Q: The target is a nucleotidyltransferase family protein from an unclassified Demequina, and the binder is a nanobody.

Target sequence: MLDWDEVRARIVALGMGLDDVILMGSGPMLAHGLVDRIGDVDLVARGAAWRHAALCGSSEAGARGDQVVRLHGSVEVFSGWFGRPADEVFATASRVDGILVGSLEEVLAFKLVLGRPKDLPHIAILREAIRRSGTSFS

Starting design: EVQLVESGGRLVRTGGSLRLSCAASGSTFDLFAIGWFRQAPGKEREVVALIFPFLSWIWHADFVKGRFTISRDNAKNTVYLQMNSLKPEDTAVYYCAALLASTLLMYWGQGTQVTVSS

Folding the sequences together gives this model.
Amino acid sequence: MLDWDEVRARIVALGMGLDDVILMGSGPMLAHGLVDRIGDVDLVARGAAWRHAALCGSSEAGARGDQVVRLHGSVEVFSGWFGRPADEVFATASRVDGILVGSLEEVLAFKLVLGRPKDLPHIAILREAIRRSGTSFS
Amino acid sequence: EVQLVESGGRLVRTGGSLRLSCAASGSTFDLFAIGWFRQAPGKEREVVALIFPFLSWIWHADFVKGRFTISRDNAKNTVYLQMNSLKPEDTAVYYCAALLASTLLMYWGQGTQVTVSS
């Protein structure tokens, strides 16, 4: 299990342009302090950053229709997210300590579609955090 | 508050088609998510398809891809599930569910039974 500093270090060490890499999965919850540690580093990359990741390993079709490169250190790099193009995911990103992270709304949405029992505590935390922020996505 | 009423569930033959409707009313125009879940006898409820209006994203579970299509008529506040190439394994109670953007509270309909005969 990885804390925020360890996750950041692994992303930076990949040598990809940080404007074209976005942390997804449970990573945005970690970046915002909603959880203390995560098990995997899930990244979405576009353009030259995607091409860089694809040179570091073999790309293959992911279970959800995206291309994925699996790297050392529990890092996975996707060309999109749950069938969404990378640029749509980037449109909701914010920057935390130099790393682009997906919105908490994006995290909530994909955890709802995964439907895993282990995500129920995260879903509850996400709902409260989004509600407390007061941001309307009307 | 959001109120959800499903309709359209019935008995159909294997290979048949069916369209379910979910009429949404109340404070519904700011939805985070709306869509369909199902629960077969003796099984846990599972997500079938969802629309996320905030994210302009429509998602279908892998087990229904190519067969089921979710859609929404914003003018009527109605969500549909078009079900084609039905299999006996699709037999379940189908529930409409919504997550309201402003409160992020989850609302459920009472369900509509779909039965697919061999």
């Amino acid at each position: 299990m990885l804390d925020w500093d360890e996750v950041r270090a692994r992303i930076v060490a990949l040598g990809m342009g940080l404007d074209d890499v976005i942390l997804m999965g449970s990573g945005p919850m970690l970046a915002h302090g909603l959880v203390d540690r995560i098990g995997d580093v899930d990244l979405v990359a576009r353009g030259a950053a995607w091409r860089h990741a694809a040179l570091c390993g073999s790309s293959e079709a992911g279970a959800r229709g995206d291309q994925v490169v699996r790297l050392h250190g529990s890092v996975e790099v996707f060309s999109g997210w749950f069938g969404r193009p990378a640029d749509e995911v980037f449109a909701t990103a914010s920057r935390v300590d130099g790393i682009l992270v997906g919105s908490l709304e994006e995290v909530l949405a994909f955890k709802l579609v995964l439907g895993r029992p282990k995500d129920l505590p995260h879903i509850a935390i996400l709902r409260e955090a989004i509600r407390r922020s007061g941001t309307s996505f009307s | 508050e959001v109120q959800l009423v499903e309709s359209g569930g019935r008995l159909v033959r294997t290979g048949g088609s069916l369209r379910l409707s979910c009429a949404a009313s109340g404070s519904t125009f700011d939805l985070f998510a709306i869509g369909w879940f199902r629960q077969a006898p003796g099984k846990e409820r599972e997500v079938v398809a969802l629309i996320f209006p905030f994210l302009s994203w429509i998602w279908h579970a892998d087990f229904v891809k190519g067969r089921f299509t979710i859609s929404r008529d914003n003018a009527k506040n109605t969500v549909y599930l078009q079900m084609n190439s039905l299999k006996p394994e699709d037999t379940a109670v189908y529930y409409c569910a919504a997550l309201l953007a402003s409160t992020l509270l989850m609302y459920w309909g009472q369900g509509t039974q779909v039965t697919v005969s061999s």

How does the nanobody sit on the target?

A: Every structure and binding effect described here is computed rather than measured. Residues are numbered sequentially along each chain, not by an antibody scheme.

The binder covers a helical stretch of the target. Its F32, in CDR1, rests against target E105, L108 and A109. In CDR2, F52 and W57 both meet target A109 and V113, and W57 also reaches target loop residues F82 and R84. Binder W59 and framework residue V47 lean on V113 too, while binder L55 lies against target E106 and makes a backbone hydrogen bond to R84. In CDR3, L104 contacts target R127 and I130, with a backbone hydrogen bond to R127. This design is the initial running best.

Q: Is the replacement S56R an upgrade over the running best?

A: No, it is predicted to be a large downgrade. Binder S56, in CDR2, has no consistent contact with the target, and the arginine design finds no reliable placement. Arginine adds bulk and positive charge, but the contacts do not explain the loss.

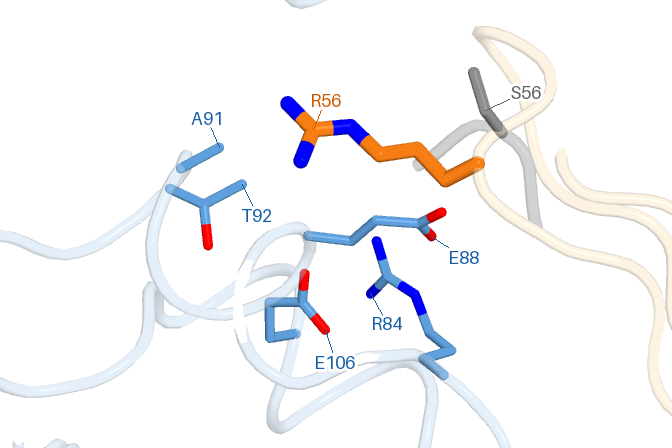
S56R overlaid on the earlier pose near target R84, E88 and E106, with the old side chain gray, the new one orange and target residues blue. These views use one predicted model apiece and draw its polar contacts as dashes; only those that persist from model to model count as bonds in the text.

Q: Would F32L, L50I, L99V and L104I together leave the nanobody binding any differently?

A: Yes, far more weakly in the prediction, with no clear bound arrangement. Besides altering the contacts of binder F32 and L104, this design reshapes L50, which grazes target L112 and V113, and L99, which grazes target L108, L112 and R127. All four positions stay hydrophobic, which suggests that shape matters, though no single replacement can be blamed.

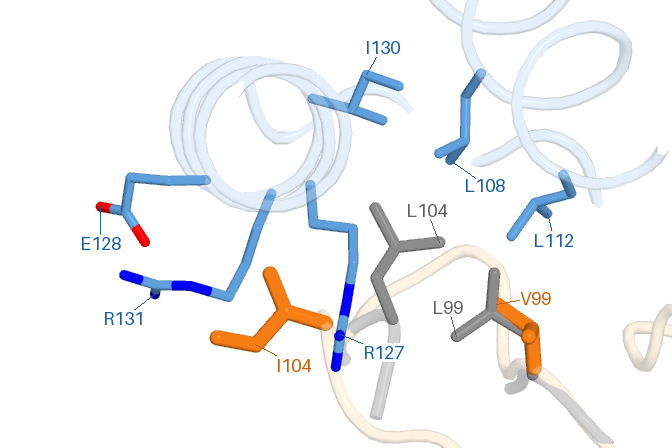
L104I and L99V overlaid on the earlier pose, with target L108, L112, R127 and I130.

Q: Would a design with F54L, W57Y, S102E and L104N be preferred for engaging the target?

A: No, the running best is expected to bind far better. There, binder F54 lies against target F137, and binder S102 brushes target R131. The new design cannot be placed with confidence. Shrinking W57 and making L104 polar could both cost nonpolar contact, but the four effects cannot be separated.

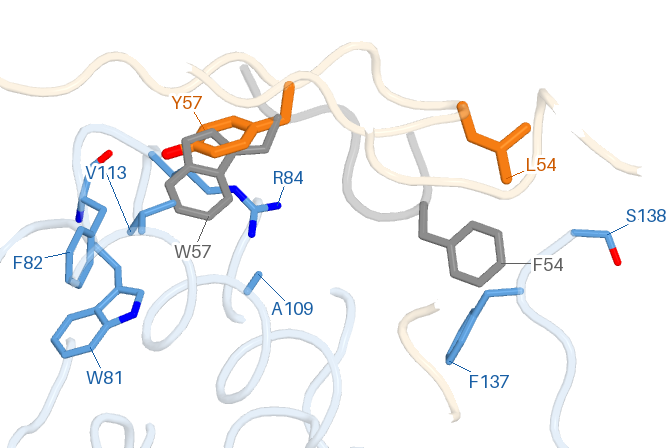
W57Y and F54L overlaid on the earlier pose, with target F82, R84, V113 and F137.

Q: Would F32M help or hurt the interaction?

A: It is predicted to hurt badly. Binder F32 lays a flat ring across target E105, L108 and A109, whereas methionine gives no dependable pose. A flexible chain is probably a poor substitute for a rigid ring on this helix.

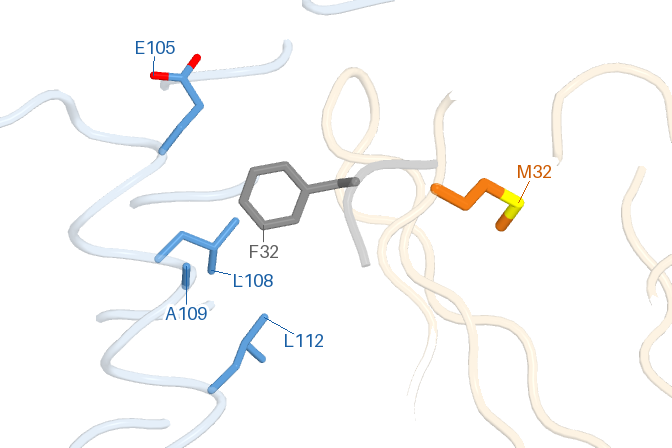
F32M overlaid on the earlier pose, with target E105, L108, A109 and L112.

Q: Is F52Y deleterious to binding?

A: Yes, severely so by prediction. Binder F52 sits against target A109 and V113, and with tyrosine the binder's placement becomes uncertain. Neither target side chain can hydrogen bond, so the added hydroxyl may be crowded or buried without a partner.

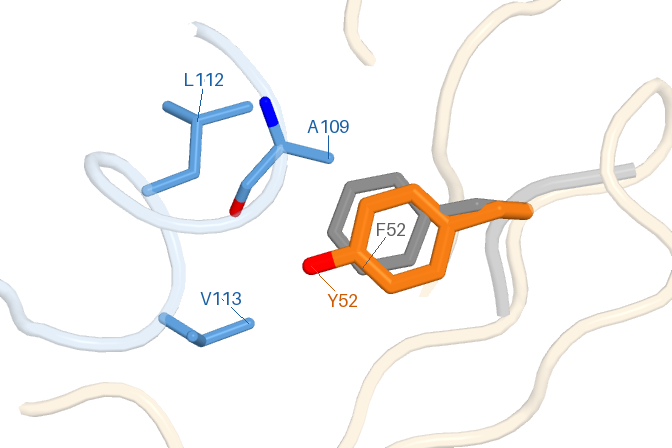
F52Y overlaid on the earlier pose, with target A109, L112 and V113.

Q: Is W57Y on its own an upgrade?

A: No, it is a steep computed downgrade, with no trustworthy pose. Binder W57 spans from the target's loop, at F82 and R84, to its helix, at A109 and V113. Tyrosine is also aromatic, but its single ring may be too small to bridge them.

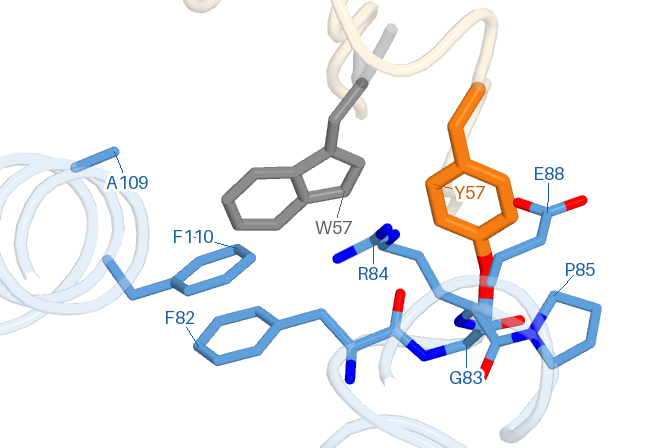
W57Y, with target F82, R84, A109 and F110.

Q: Would L99I make the nanobody bind any differently?

A: Yes, its modelled binding is much weaker. Binder L99, in CDR3, only skims target L108, L112 and R127, yet the isoleucine design has no settled position. Such light contacts hardly explain that. Branching next to the backbone might disturb the CDR3 loop.

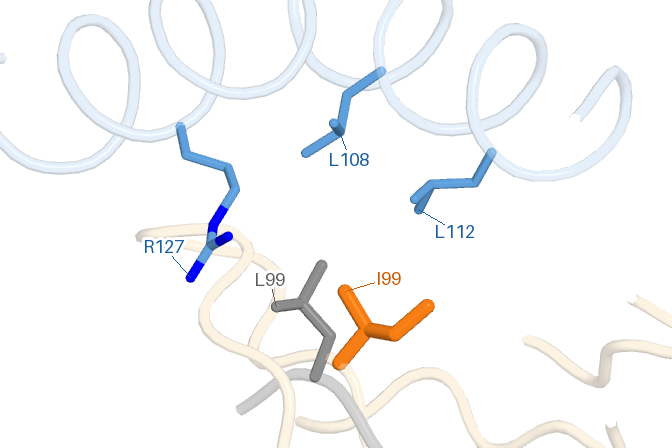
L99I overlaid on the earlier pose, with target L108, L112 and R127.

Q: Would a design combining D30N, F52L, L99S and L104Y be preferred over the running best?

A: No, the predictions strongly favor the running best and leave this design's placement unresolved. Binder D30 only brushes target S138. The other replacements remove the ring facing target A109 and V113 and bring hydroxyls to positions near target L112 and I130. Any of them could contribute.

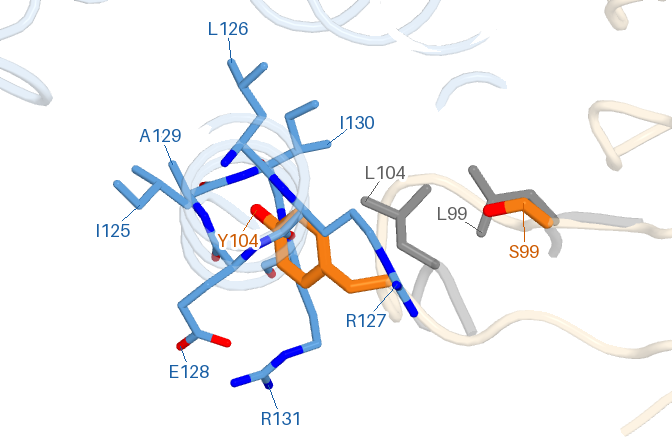
L104Y and L99S overlaid on the earlier pose, with target R127, I130 and R131.

Q: Would D30Q, W57Y, L99S and M106Q help or hurt?

A: They are expected to hurt greatly, and no convincing complex emerges. Binder D30 and L99 make only glancing contacts, as does M106 with target R127. W57Y is already damaging alone and could be enough here, so little can be inferred about the others.

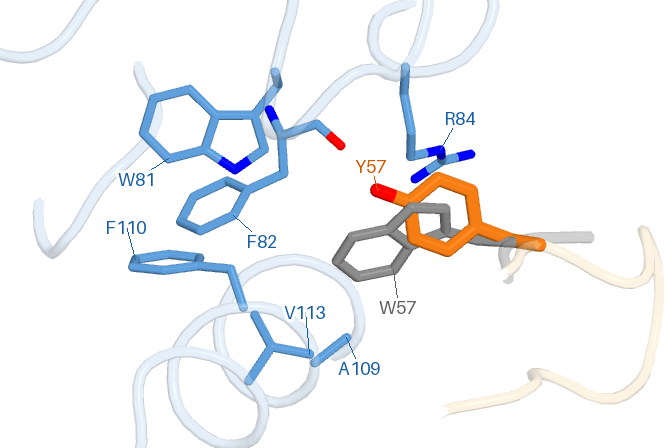
W57Y overlaid on the earlier pose, with target F82, R84, A109 and V113.

Q: Is T103Q deleterious?

A: Yes, predicted binding falls sharply. Binder T103, in CDR3, makes only slight contact with target R131, and the glutamine design has no reliable pose. That contact seems too small to account for the drop, so threonine may instead support the loop's shape.

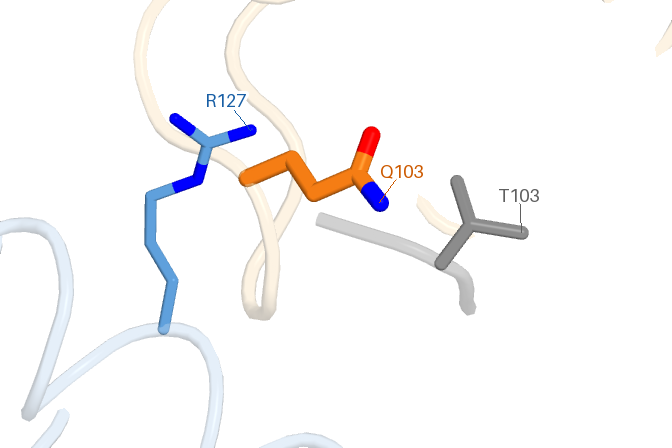
T103Q overlaid on the earlier pose, with target R127.

Q: Is L104F an upgrade over the running best?

A: Yes, it is a predicted upgrade and becomes the running best. Like leucine, binder F104 contacts target R127 and I130 and makes the backbone hydrogen bond to R127, but it also reaches target L108. The larger ring plausibly fills more of the space between these helical residues. Elsewhere, binder F54 loses its contact with target F137.

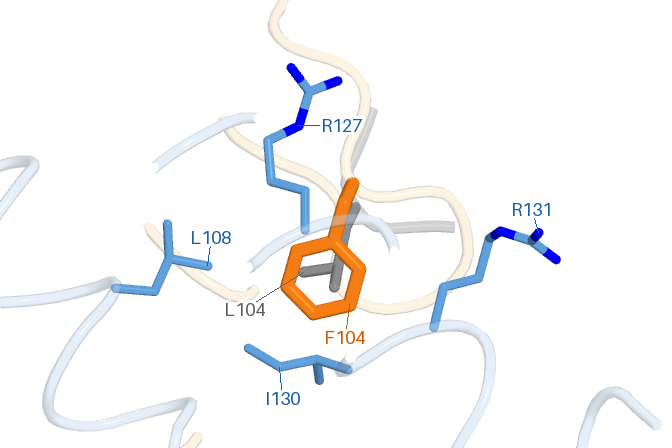
L104F, with target L108, R127, I130 and R131.

Q: Would F52M, L55H, W59V and F104W leave that design binding any differently?

A: Yes, computed binding is far weaker, with no well-defined complex. Binder F52 and W59 lose the rings that meet target V113, L55 becomes more polar beside target R84 and E106, and position 104 grows bulkier near target L108, R127 and I130. With so much of the interface altered, the cause stays open.

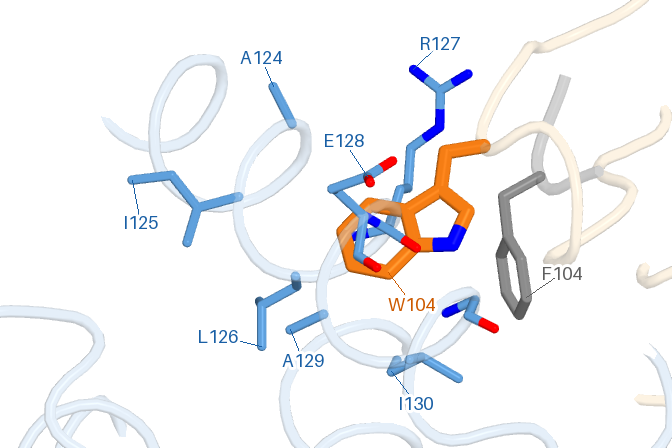
F104W overlaid on the earlier pose, with target R127, I130 and R131.

Q: Would the L99M design be preferred for engaging the target?

A: Yes, it is predicted to bind better, so M99 joins F104 in the running best. Where leucine only grazes the target, binder M99 settles against target L112. Its longer, unbranched chain probably reaches this hydrophobic surface in a way that leucine and isoleucine cannot.

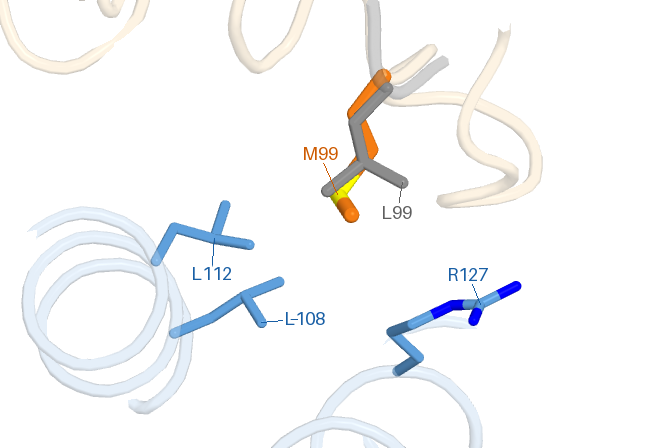
L99M, with target L108, L112 and R127.

Q: Would W57P help or hurt?

A: It hurts heavily in the prediction, leaving no credible placement. Proline removes the broad ring system lying against target F82, R84, A109 and V113, and it also constrains the backbone. Together with W57Y, this suggests that the site needs tryptophan's large surface.

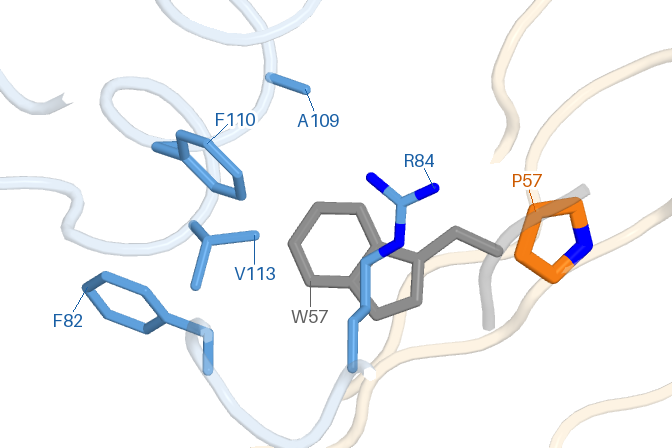
W57P overlaid on the earlier pose, with target F82, R84, A109 and V113.

Q: Is T103V deleterious to binding?

A: Yes, the expected loss is large, and the pose becomes uncertain. Valine nearly matches threonine's shape but has a methyl in place of the hydroxyl. The faint contact with target R131 offers no explanation. Since glutamine also fares poorly, binder position 103 may need a side chain that is both small and polar.

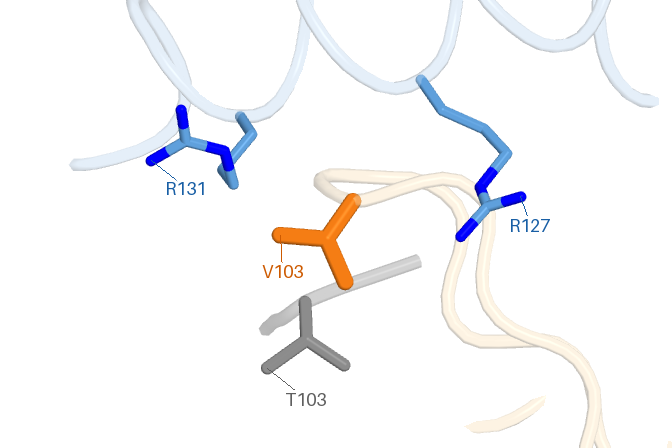
T103V overlaid on the earlier pose, with target R127 and R131.

Q: Are F54R, S56R, F104L and M106W together an upgrade?

A: Yes, they are a predicted upgrade, and all four are carried forward. Binder F54, which is back against target F137 in the M99 design, gives way to an arginine that forms a salt bridge with target E105. Binder W106 rests firmly on target L112, which M106 only brushes.

Back as leucine, binder residue 104 keeps target L108, R127, I130 and the backbone hydrogen bond, and trades a contact with target F137 for one with R131. Binder L50 loses its contact with L112, and R56 has no consistent target partner.

The charge pairing and added hydrophobic cover are plausible gains, but neither is isolated. Nor do the contacts explain why S56R, so harmful alone, is tolerated here.

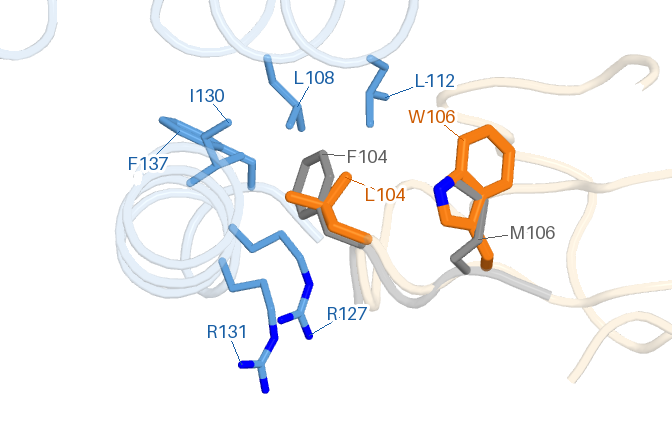
F104L and M106W, with target L108, L112, R127, I130, R131 and F137.

Q: Which design is best overall?

A: The one that differs from the start by F54R, S56R, L99M and M106W. It is predicted to bind far better than the starting design, and its interface is modelled with confidence.

Its sequence is: EVQLVESGGRLVRTGGSLRLSCAASGSTFDLFAIGWFRQAPGKEREVVALIFPRLRWIWHADFVKGRFTISRDNAKNTVYLQMNSLKPEDTAVYYCAAMLASTLLWYWGQGTQVTVSS

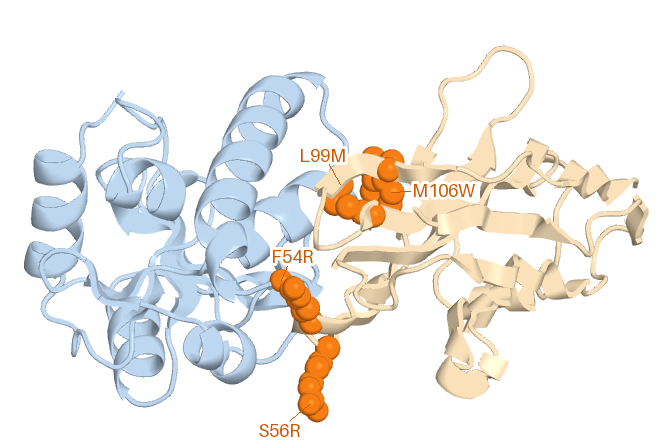
The whole final complex, with the target pale blue, the binder pale orange and the side chains that differ from the start as orange spheres.

Q: What does this target want from a binder?

A: The predictions favor closely fitted hydrophobic cover over target L108, A109, L112 and V113. On the binder, that means phenylalanine at 32 and 52, tryptophan at 57 to bridge to target F82 and R84, and methionine at 99 to reach L112. Binder L55 and W59 add contacts around this core.

At target R127 and I130, they favor leucine or phenylalanine at binder position 104, with its backbone hydrogen bond. Phenylalanine wins the direct comparison, although the best design has leucine, and its neighbor L105 also meets R127. Arginine at binder position 54, facing target E105, and tryptophan at 106, facing target L112, are supported only as part of a group.

The predictions argue against shrinking binder W57, removing the ring of F32, adding a hydroxyl to F52, placing isoleucine at 99, replacing T103 with glutamine or valine, and introducing S56R alone. Even conservative replacements at lightly contacting positions can carry a large predicted cost.